# Tuning a minibinder for ribosome-binding factor A

The target is bacterial ribosome-binding factor A.

Target sequence: MPERNAERTNRVAELIREFAAKFLARVDNHTSLITVTSASASPDLKRATIFITVMPEEKEEAVLKFVRRQRSELRGVLKKSMGIKTTPFVDFAIDKGEKNRQKIDELLRNG

Starting binder: SYKETIEDMLEYVEEAMNEGEDSEELKELLKMIKELQKMLENGVSEDDEDFMDLFDDAEDKFFELMEKLEQ

Modelled complex:
């Protein structure tokens, strides 16, 4: 039975999150902790955003530069792995909500 | 691959132009995409740092264009 567009979009986003996490674990430079927290896909599946947090925070700019360089290779991995008709262009962004939550949790543990 | 992604970006930009988009952002992006294609035609490797830098800049502008057109 065909899936509804919203269910398909959510399934694609979750697959992207999973593949992005595996991909980054493979290519990580080991100077910082990069965590993929979520992904979203546009309703037309042309664009996806992968949300990350970076520890320590001062490495954020360098990590963003690093992951932006990886976008094309990740898209190639997604194209080969997912078997979907149209592979979204993928971008990375900082998960500001999760970044704030992790910072608060860190302060409470160290406090 | 970079070559495949460049071709896909060009297709998107050309579709937007056919639908009447004529922004400076689109024109600048098209110019960058054409430059990337010319570099590959001239034998520049996809591993070349100048190529990868231009590609990253083009892709950044591409996402900005997509976001704008979705509004």
């Amino acid at each position: 039975m065909p899936e509804r567009n919203a269910e398909r979009t959510n399934r694609v986003a979750e697959l992207i999150r999973e593949f992005a996490a595996k991909f980054l674990a493979r290519v990580d430079n080991h100077t910082s902790l990069i965590t993929v927290t979520s992904a979203s896909a546009s309703p037309d599946l042309k664009r996806a955003t992968i949300f990350i947090t970076v520890m320590p925070e001062e490495k954020e700019e360098a990590v963003l530069k690093f992951v932006r360089r990886q976008r094309s290779e990740l898209r190639g991995v997604l194209k080969k792995s997912m078997g979907i008709k149209t592979t979204p262009f993928v971008d990375f962004a900082i998960d500001k909500g999760e970044k704030n939550r992790q910072k608060i949790d860190e302060l409470l543990r160290n406090g | 691959s970079y070559k495949e992604t460049i071709e896909d970006m060009l297709e998107y930009v050309e579709e937007a132009m056919n639908e009447g988009e004529d922004s400076e952002e689109l024109k600048e992006l098209l110019k960058m995409i054409k430059e990337l294609q010319k570099m590959l035609e001239n034998g520049v490797s996809e591993d070349d740092e100048d190529f990868m830098d231009l590609f990253d800049d083009a892709e950044d502008k591409f996402f900005e264009l997509m976001e704008k057109l979705e509004q």

All structures here are computed, and every verdict on binding is a prediction drawn from a modeled interface, not a measurement.

## Variant 1

With p.Ser1Thr/p.Phe63Leu, predicted affinity is essentially unchanged. The binder's Phe63, on helix 3, lies against target Arg47, Arg71, Phe89, Val90 and Asp91. Leucine keeps all but Val90, suggesting that a smaller hydrophobe can serve here. At the N-terminus, Thr1 gives up a backbone hydrogen bond to target Ser72. The starting design remains the running best.

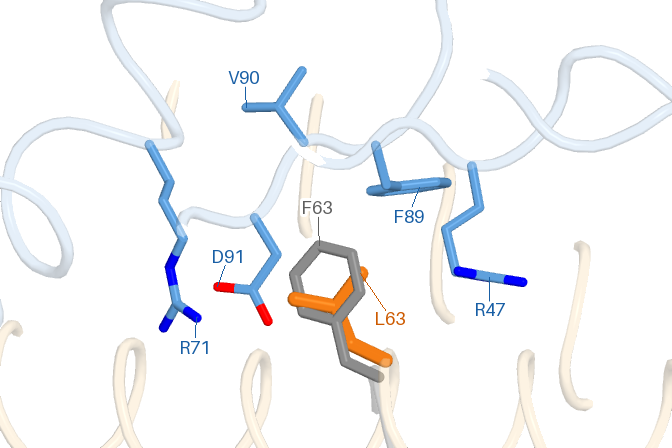
The p.Phe63Leu swap beside target Arg47, Arg71 and Phe89, with the old side chain gray, the new one orange and target residues blue. Dashes in these pictures mark polar contacts in a single prediction; the description keeps to bonds found in a majority of the models.

## Variant 2

The swaps p.Thr5Gln/p.Phe55His/p.Phe63Asp/p.Glu70Gln are predicted to impair binding severely. The model cannot place this binder reliably, so its contacts are unknown. Aspartate at position 63 is a plausible suspect, since it would put a charge near the target's Phe89 ring and acidic Asp91, but the other swaps also alter interface residues.

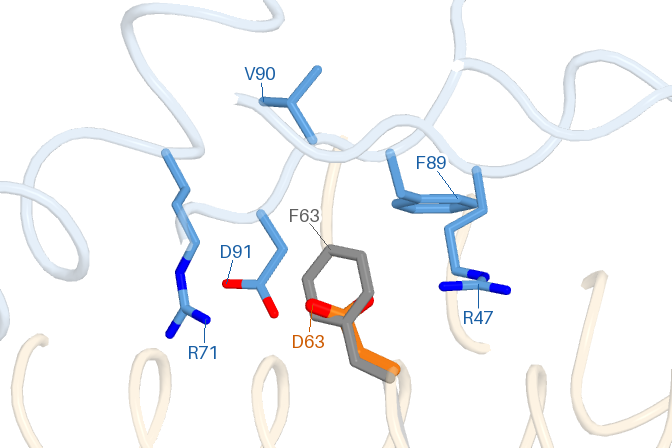
The p.Phe63Asp swap laid onto the earlier pose, with target Phe89, Val90 and Asp91.

## Variant 3

Predicted affinity rises with p.Phe62Leu/p.Met66Phe, which becomes the running best. Leu62 still meets target Phe89, while Phe66 keeps methionine's contacts with target Arg47 and Phe89 but loses Lys46. The binder's Asp56 also settles against target Arg68. Moving the aromatic ring one turn along helix 3 may improve the fit, though neither swap is tested alone.

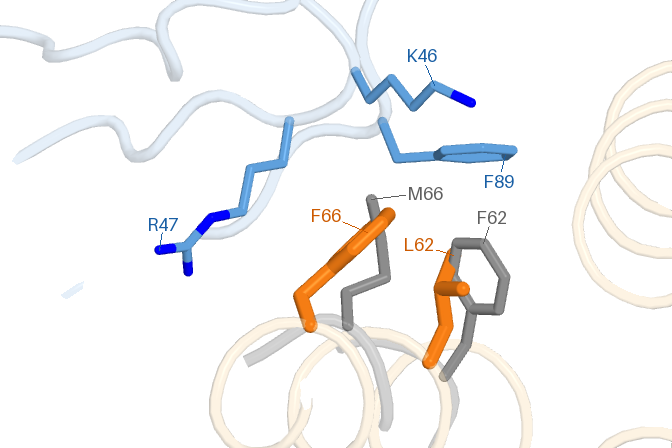
The p.Phe62Leu/p.Met66Phe swaps with target Lys46, Arg47 and Phe89.

## Variant 4

For p.Met52Asp/p.Phe55Ser/p.Phe63Met/p.Glu67Tyr, predicted affinity falls. Ser55 no longer reaches target Ser72 as phenylalanine did, and Met63 loses target Arg47. Tyr67 does lean on Arg47 and hydrogen-bond to target Thr49, while Asp52 stays against target Arg69. The new contacts apparently fail to repay the lost aromatic packing.

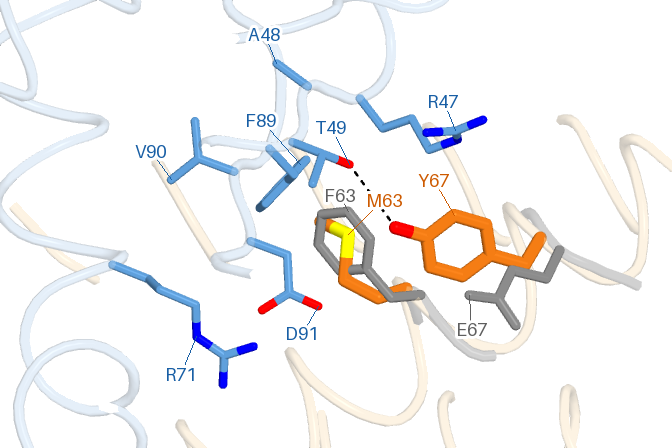
The p.Phe63Met/p.Glu67Tyr swaps with target Arg47, Thr49 and Phe89.

## Variant 5

Combining p.Glu59Val/p.Phe63Tyr sends predicted affinity sharply down. Val59 still touches target Arg71 but cannot form glutamate's salt bridge. Tyr63 hydrogen-bonds to the backbone of target Ala48 while losing Phe89 and Val90. Either the missing charge pair or the lost hydrophobic contact could be responsible.

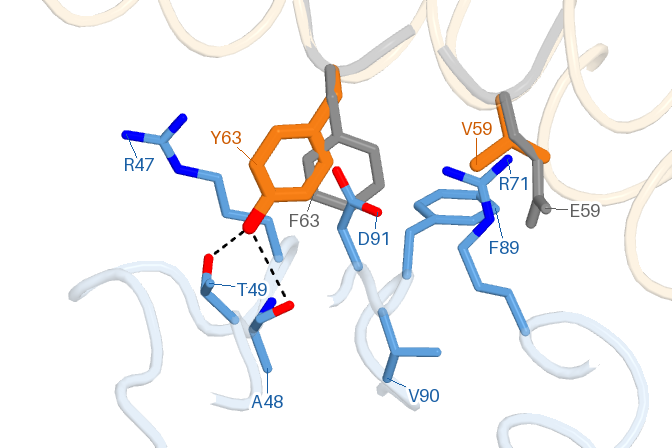
The p.Glu59Val/p.Phe63Tyr swaps with target Ala48, Arg71 and Phe89.

## Variant 6

The set p.Ser1Pro/p.Glu49Pro/p.Phe66Leu/p.Glu70Asp is predicted to impair binding. Pro49 drops the salt bridge to target Arg69. Asp70 still pairs with target Arg47 but sits near the target's Asp44, where like charges may repel. Leu66 retains phenylalanine's partners with a smaller surface, and Pro1 adds packing against target Ser72 and Glu73, evidently too little to compensate.

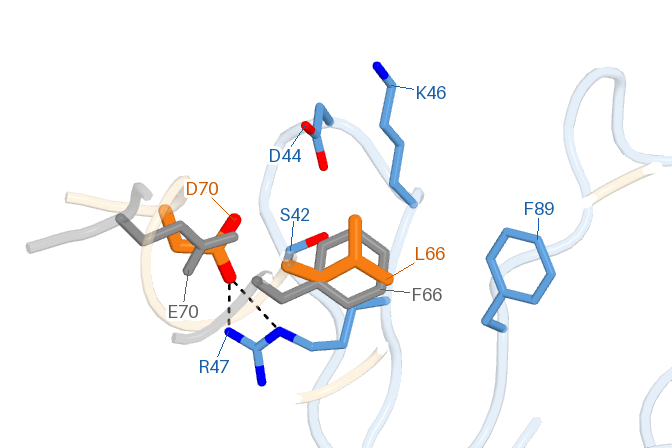
The p.Phe66Leu/p.Glu70Asp swaps with target Asp44, Arg47 and Phe89.

## Variant 7

Predicted affinity also falls with p.Asp57His/p.Phe66His. The binder's Asp57 forms a salt bridge with target Arg68, which histidine only grazes. His66 keeps target Arg47 and gains a hydrogen bond to Asp44, but leaves Phe89. A polar ring seems poor compensation for a charge pair and a hydrophobic contact.

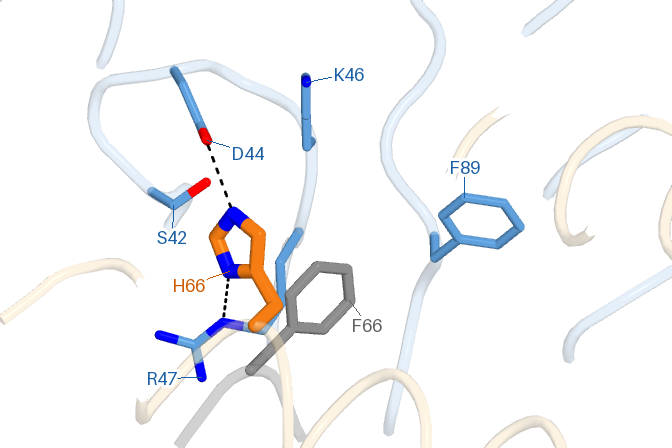
The p.Phe66His swap with target Asp44, Arg47 and Phe89.

## Variant 8

On its own, p.Thr5Asp is predicted to improve binding. Threonine here on helix 1 hydrogen-bonds to target Ser72 and touches Phe89. Aspartate does both and adds a salt bridge to target Arg75, the likely source of the gain, even as the binder's Glu4 loses its packing against target Lys79. Asp5 joins the running best.

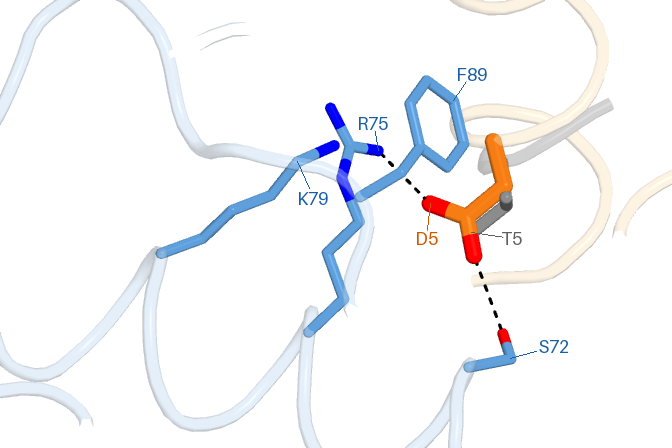
The p.Thr5Asp swap with target Ser72, Arg75 and Phe89.

## Variant 9

A steep drop in predicted affinity follows p.Glu15Leu/p.Glu59Lys/p.Phe63Ile/p.Glu70Gln. The replaced glutamates had paired with target Lys46, Arg71 and Arg47, respectively. Lys59 finds the target's Asp91 but brings positive charge close to Arg71, and Ile63 holds on to Arg47 alone. The whole binder shifts, so blame is hard to assign, but stripping acids from a partner of this basic surface is probably costly.

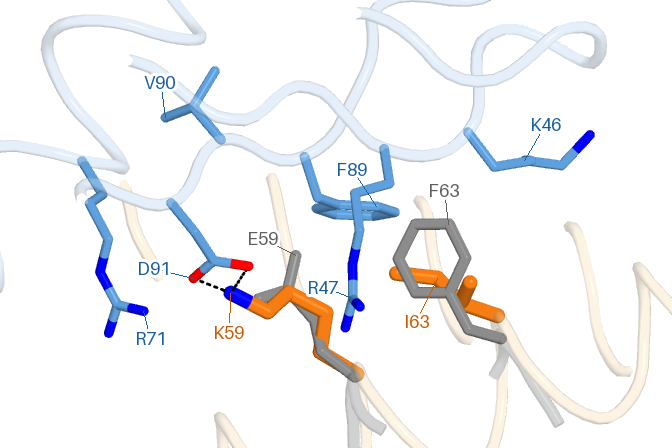
The p.Glu59Lys/p.Phe63Ile swaps with target Arg47, Arg71 and Asp91, the old binder laid onto the new pose.

## Variant 10

The pair p.Glu59Asp/p.Asp60Glu is predicted to impair binding greatly. Asp59 still pairs with target Arg71, but Glu60 loses aspartate's salt bridges to Arg68 and Arg71. Nearby, the binder's Phe55 leaves target Ser72, and Asp56 trades its backbone hydrogen bond with Arg71 for a salt bridge. Net charge is unchanged, so side-chain length appears to matter.

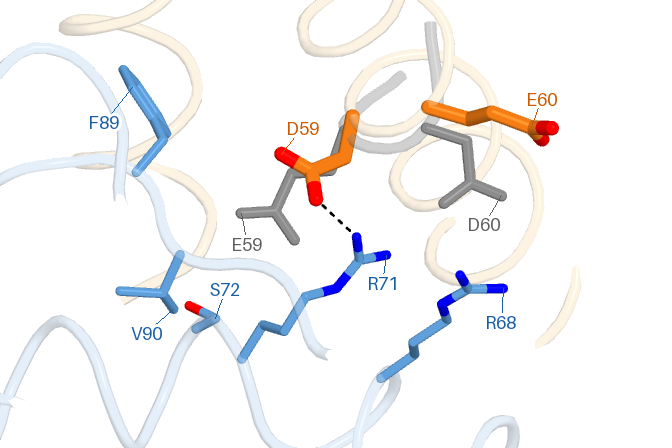
The p.Glu59Asp/p.Asp60Glu swaps with target Arg68 and Arg71.

## Variant 11

With p.Glu49Arg/p.Glu59Asp/p.Asp60Phe/p.Leu62Phe, predicted affinity plunges. Phe60 makes no lasting contact where aspartate paired with target Arg68 and Arg71, and Arg49 forfeits the salt bridge to target Arg69. Phe62 meets target Phe89 just as leucine did. Asp59 keeps Arg71, yet binder residues 55 and 56 rearrange as in variant 10, hinting at a shared cause at position 59 or 60.

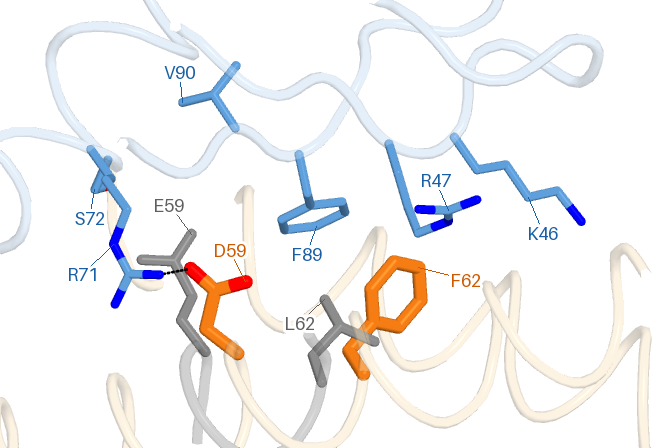
The p.Glu59Asp/p.Leu62Phe swaps with target Arg71 and Phe89.

## Variant 12

The lone swap p.Asp56Asn lowers predicted affinity. Asparagine is nearly the same shape and hydrogen-bonds to target Arg71, but it lacks aspartate's salt bridges to Arg68 and Arg69. The binder's Glu49 and Asp60 also let go of Arg69 and Arg68, respectively. This is good evidence that the charge at position 56 matters.

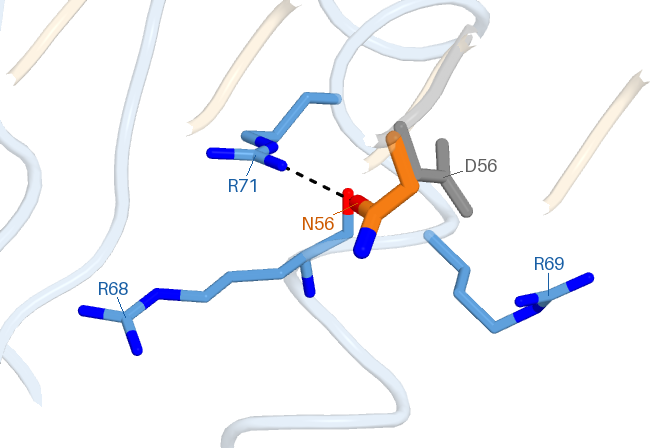
The p.Asp56Asn swap with target Arg68, Arg69 and Arg71.

## Variant 13

Predicted affinity falls a long way for p.Asp5Gln/p.Asp8Phe/p.Glu59Ala/p.Phe63Leu. Gln5 still hydrogen-bonds to target Ser72, and Phe8 still touches target Phe89, but their predecessors' salt bridges to Arg75 vanish, as does Asp8's to Lys79. Ala59 scarcely reaches target Arg71. Since Leu63 was tolerated in variant 1, the missing acids are the likelier cause.

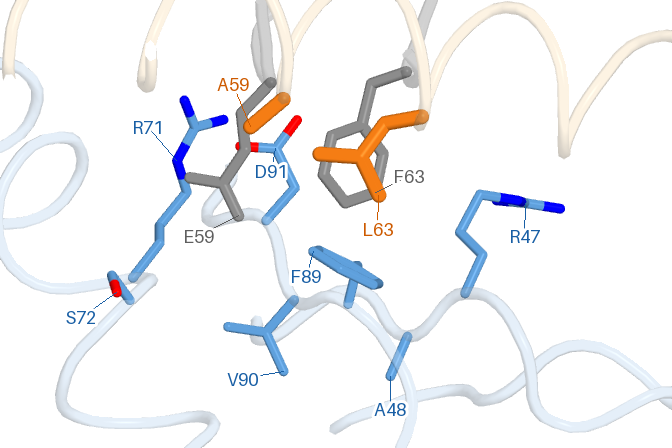
The p.Glu59Ala/p.Phe63Leu swaps with target Arg47, Arg71 and Phe89.

## Variant 14

Together, p.Tyr2Lys/p.Glu11Lys/p.Met52Ala/p.Glu67Asp raise predicted affinity and form the new running best. Asp67 makes a salt bridge to target Arg47, where glutamate had no stable partner, and the binder's Tyr12 gains contact with target Phe89. Lys2 and Ala52 preserve contacts with target Ser72 and Arg69, respectively, while position 11 stays out of the interface. No single swap can claim the gain.

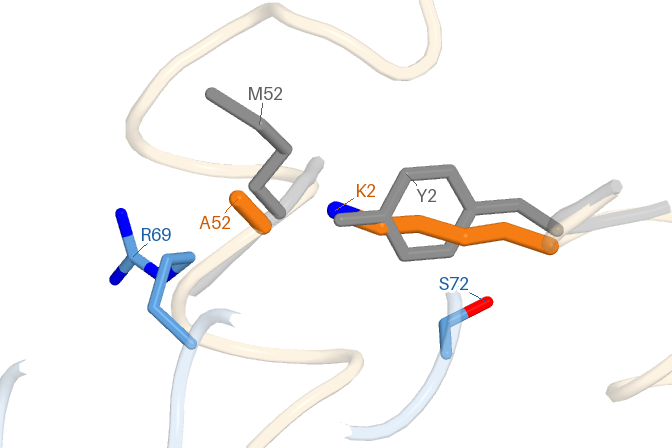
The p.Tyr2Lys/p.Met52Ala swaps with target Ser72 and Arg69.

## Variant 15

The swaps p.Asp60Ser/p.Phe66Tyr are predicted to impair binding. Ser60 offers a hydrogen bond to target Arg71 in place of salt bridges to Arg68 and Arg71, and Tyr66 keeps target Arg47 but loses Lys46. Removing Asp60 also removes a like charge near the target's Asp91, but any relief seems outweighed.

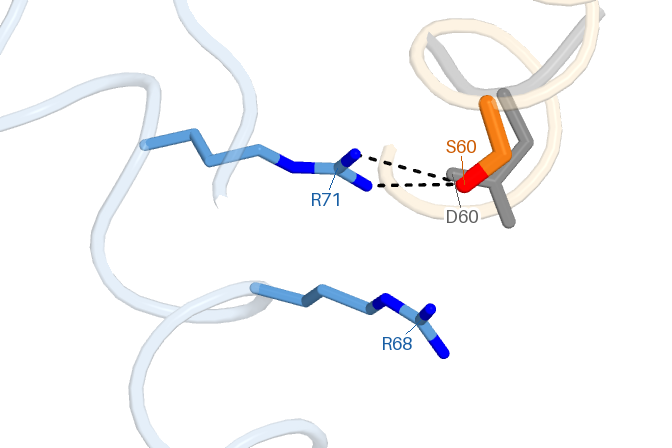
The p.Asp60Ser swap with target Arg68 and Arg71.

## Variant 16

For p.Glu15Ser/p.Phe63Tyr, predicted affinity drops heavily. Ser15 loses the salt bridge to target Lys46, and the binder's Tyr12 leaves target Phe89. Tyr63, however, keeps phenylalanine's partners and adds hydrogen bonds to the target backbone at Ala48, Phe89, Val90 and Asp91. The contacts don't readily explain so large a loss, though burying a hydroxyl may be costly.

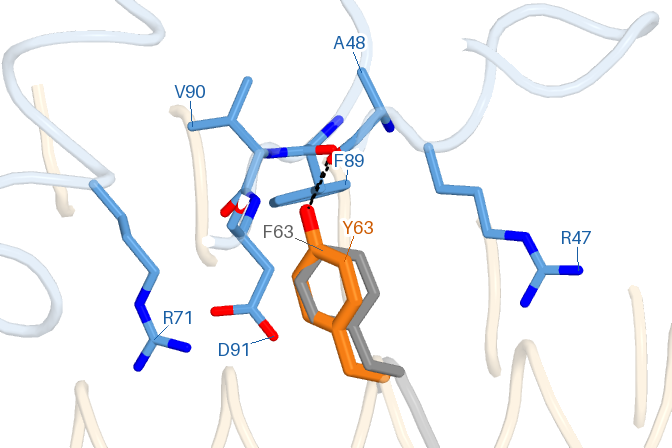
The p.Phe63Tyr swap with target Ala48, Phe89, Val90 and Asp91.

## Variant 17

Introducing p.Asp5Trp/p.Met9Trp/p.Glu59Thr/p.Phe66Gln is predicted to impair binding badly. Trp5 spreads across target Arg71, Ser72, Arg75, Phe89 and Val90 but sacrifices aspartate's hydrogen bond and salt bridge. Trp9 touches Phe89, as methionine did. Thr59 loses the charge pairing with Arg71, and Gln66 only brushes target Arg47. Extra bulk seems no substitute for those interactions.

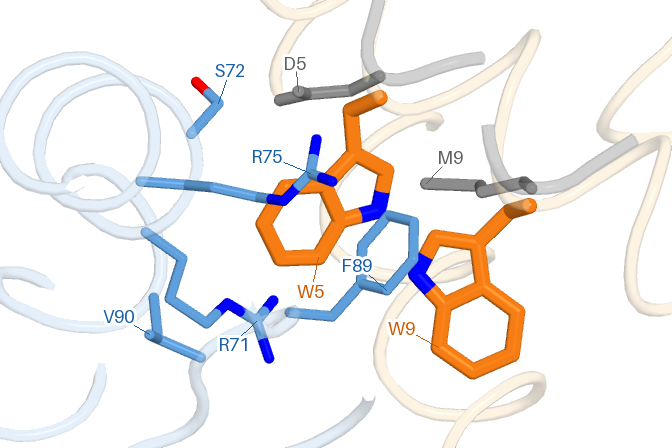
The p.Asp5Trp/p.Met9Trp swaps with target Ser72, Arg75 and Phe89.

## Variant 18

Predicted affinity holds steady with p.Glu15Val/p.Asp67Glu, and the running best stays. The salt bridges from binder position 15 to target Lys46 and from 67 to Arg47 both disappear, so neither looks essential. That casts doubt on Asp67 as the driver in variant 14 and points toward Tyr63 as the problem in variant 16.

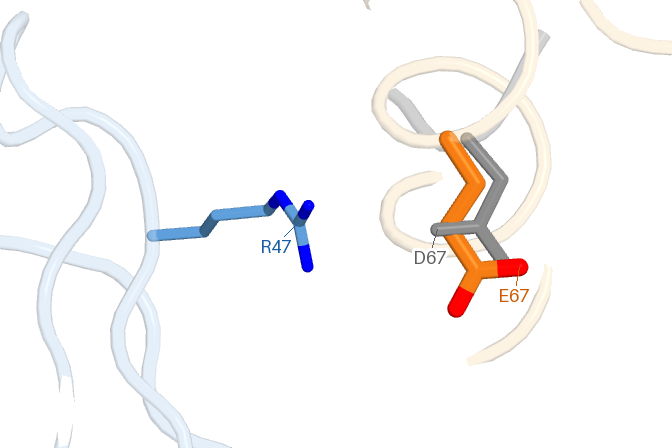
The p.Asp67Glu swap with target Arg47.

## The best design

Variant 14 is the best overall, with a confidently modeled interface and predicted affinity far above the start. It carries p.Tyr2Lys/p.Thr5Asp/p.Glu11Lys/p.Met52Ala/p.Phe62Leu/p.Met66Phe/p.Glu67Asp.

Final binder: SKKEDIEDMLKYVEEAMNEGEDSEELKELLKMIKELQKMLENGVSEDDEDFADLFDDAEDKLFELFDKLEQ

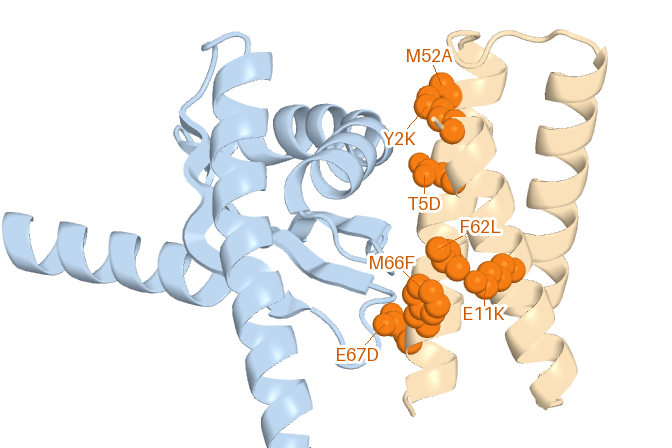
The final complex, with the target pale blue, the binder pale orange and side chains that differ from the start as orange spheres.

## What this target wants

The predictions favor a hydrophobic patch flanked by acids. The binder's Met9, Tyr12, Leu62 and Phe63 gather around target Phe89, with Phe66 against Lys46 and Arg47. Position 63 suits phenylalanine and appears to tolerate leucine. Phenylalanine is also favored at 66, although it is only ever changed in company.

Among the acids, the clearest evidence supports Asp5, facing target Arg75, and Asp56, facing Arg68 and Arg69. Glu59 and Asp60, by target Arg71, also look important: every variant changing either loses predicted affinity, though always with more than one swap. Asp8 and Asp57 are probably worth keeping for Arg75 and Arg68, while the salt bridges from binder positions 15 and 67 seem optional.

The predictions disfavor neutralizing or reversing the central acids, exchanging the side-chain lengths at 59 and 60, and putting polar groups at 63 or 66, even when they bring new hydrogen bonds.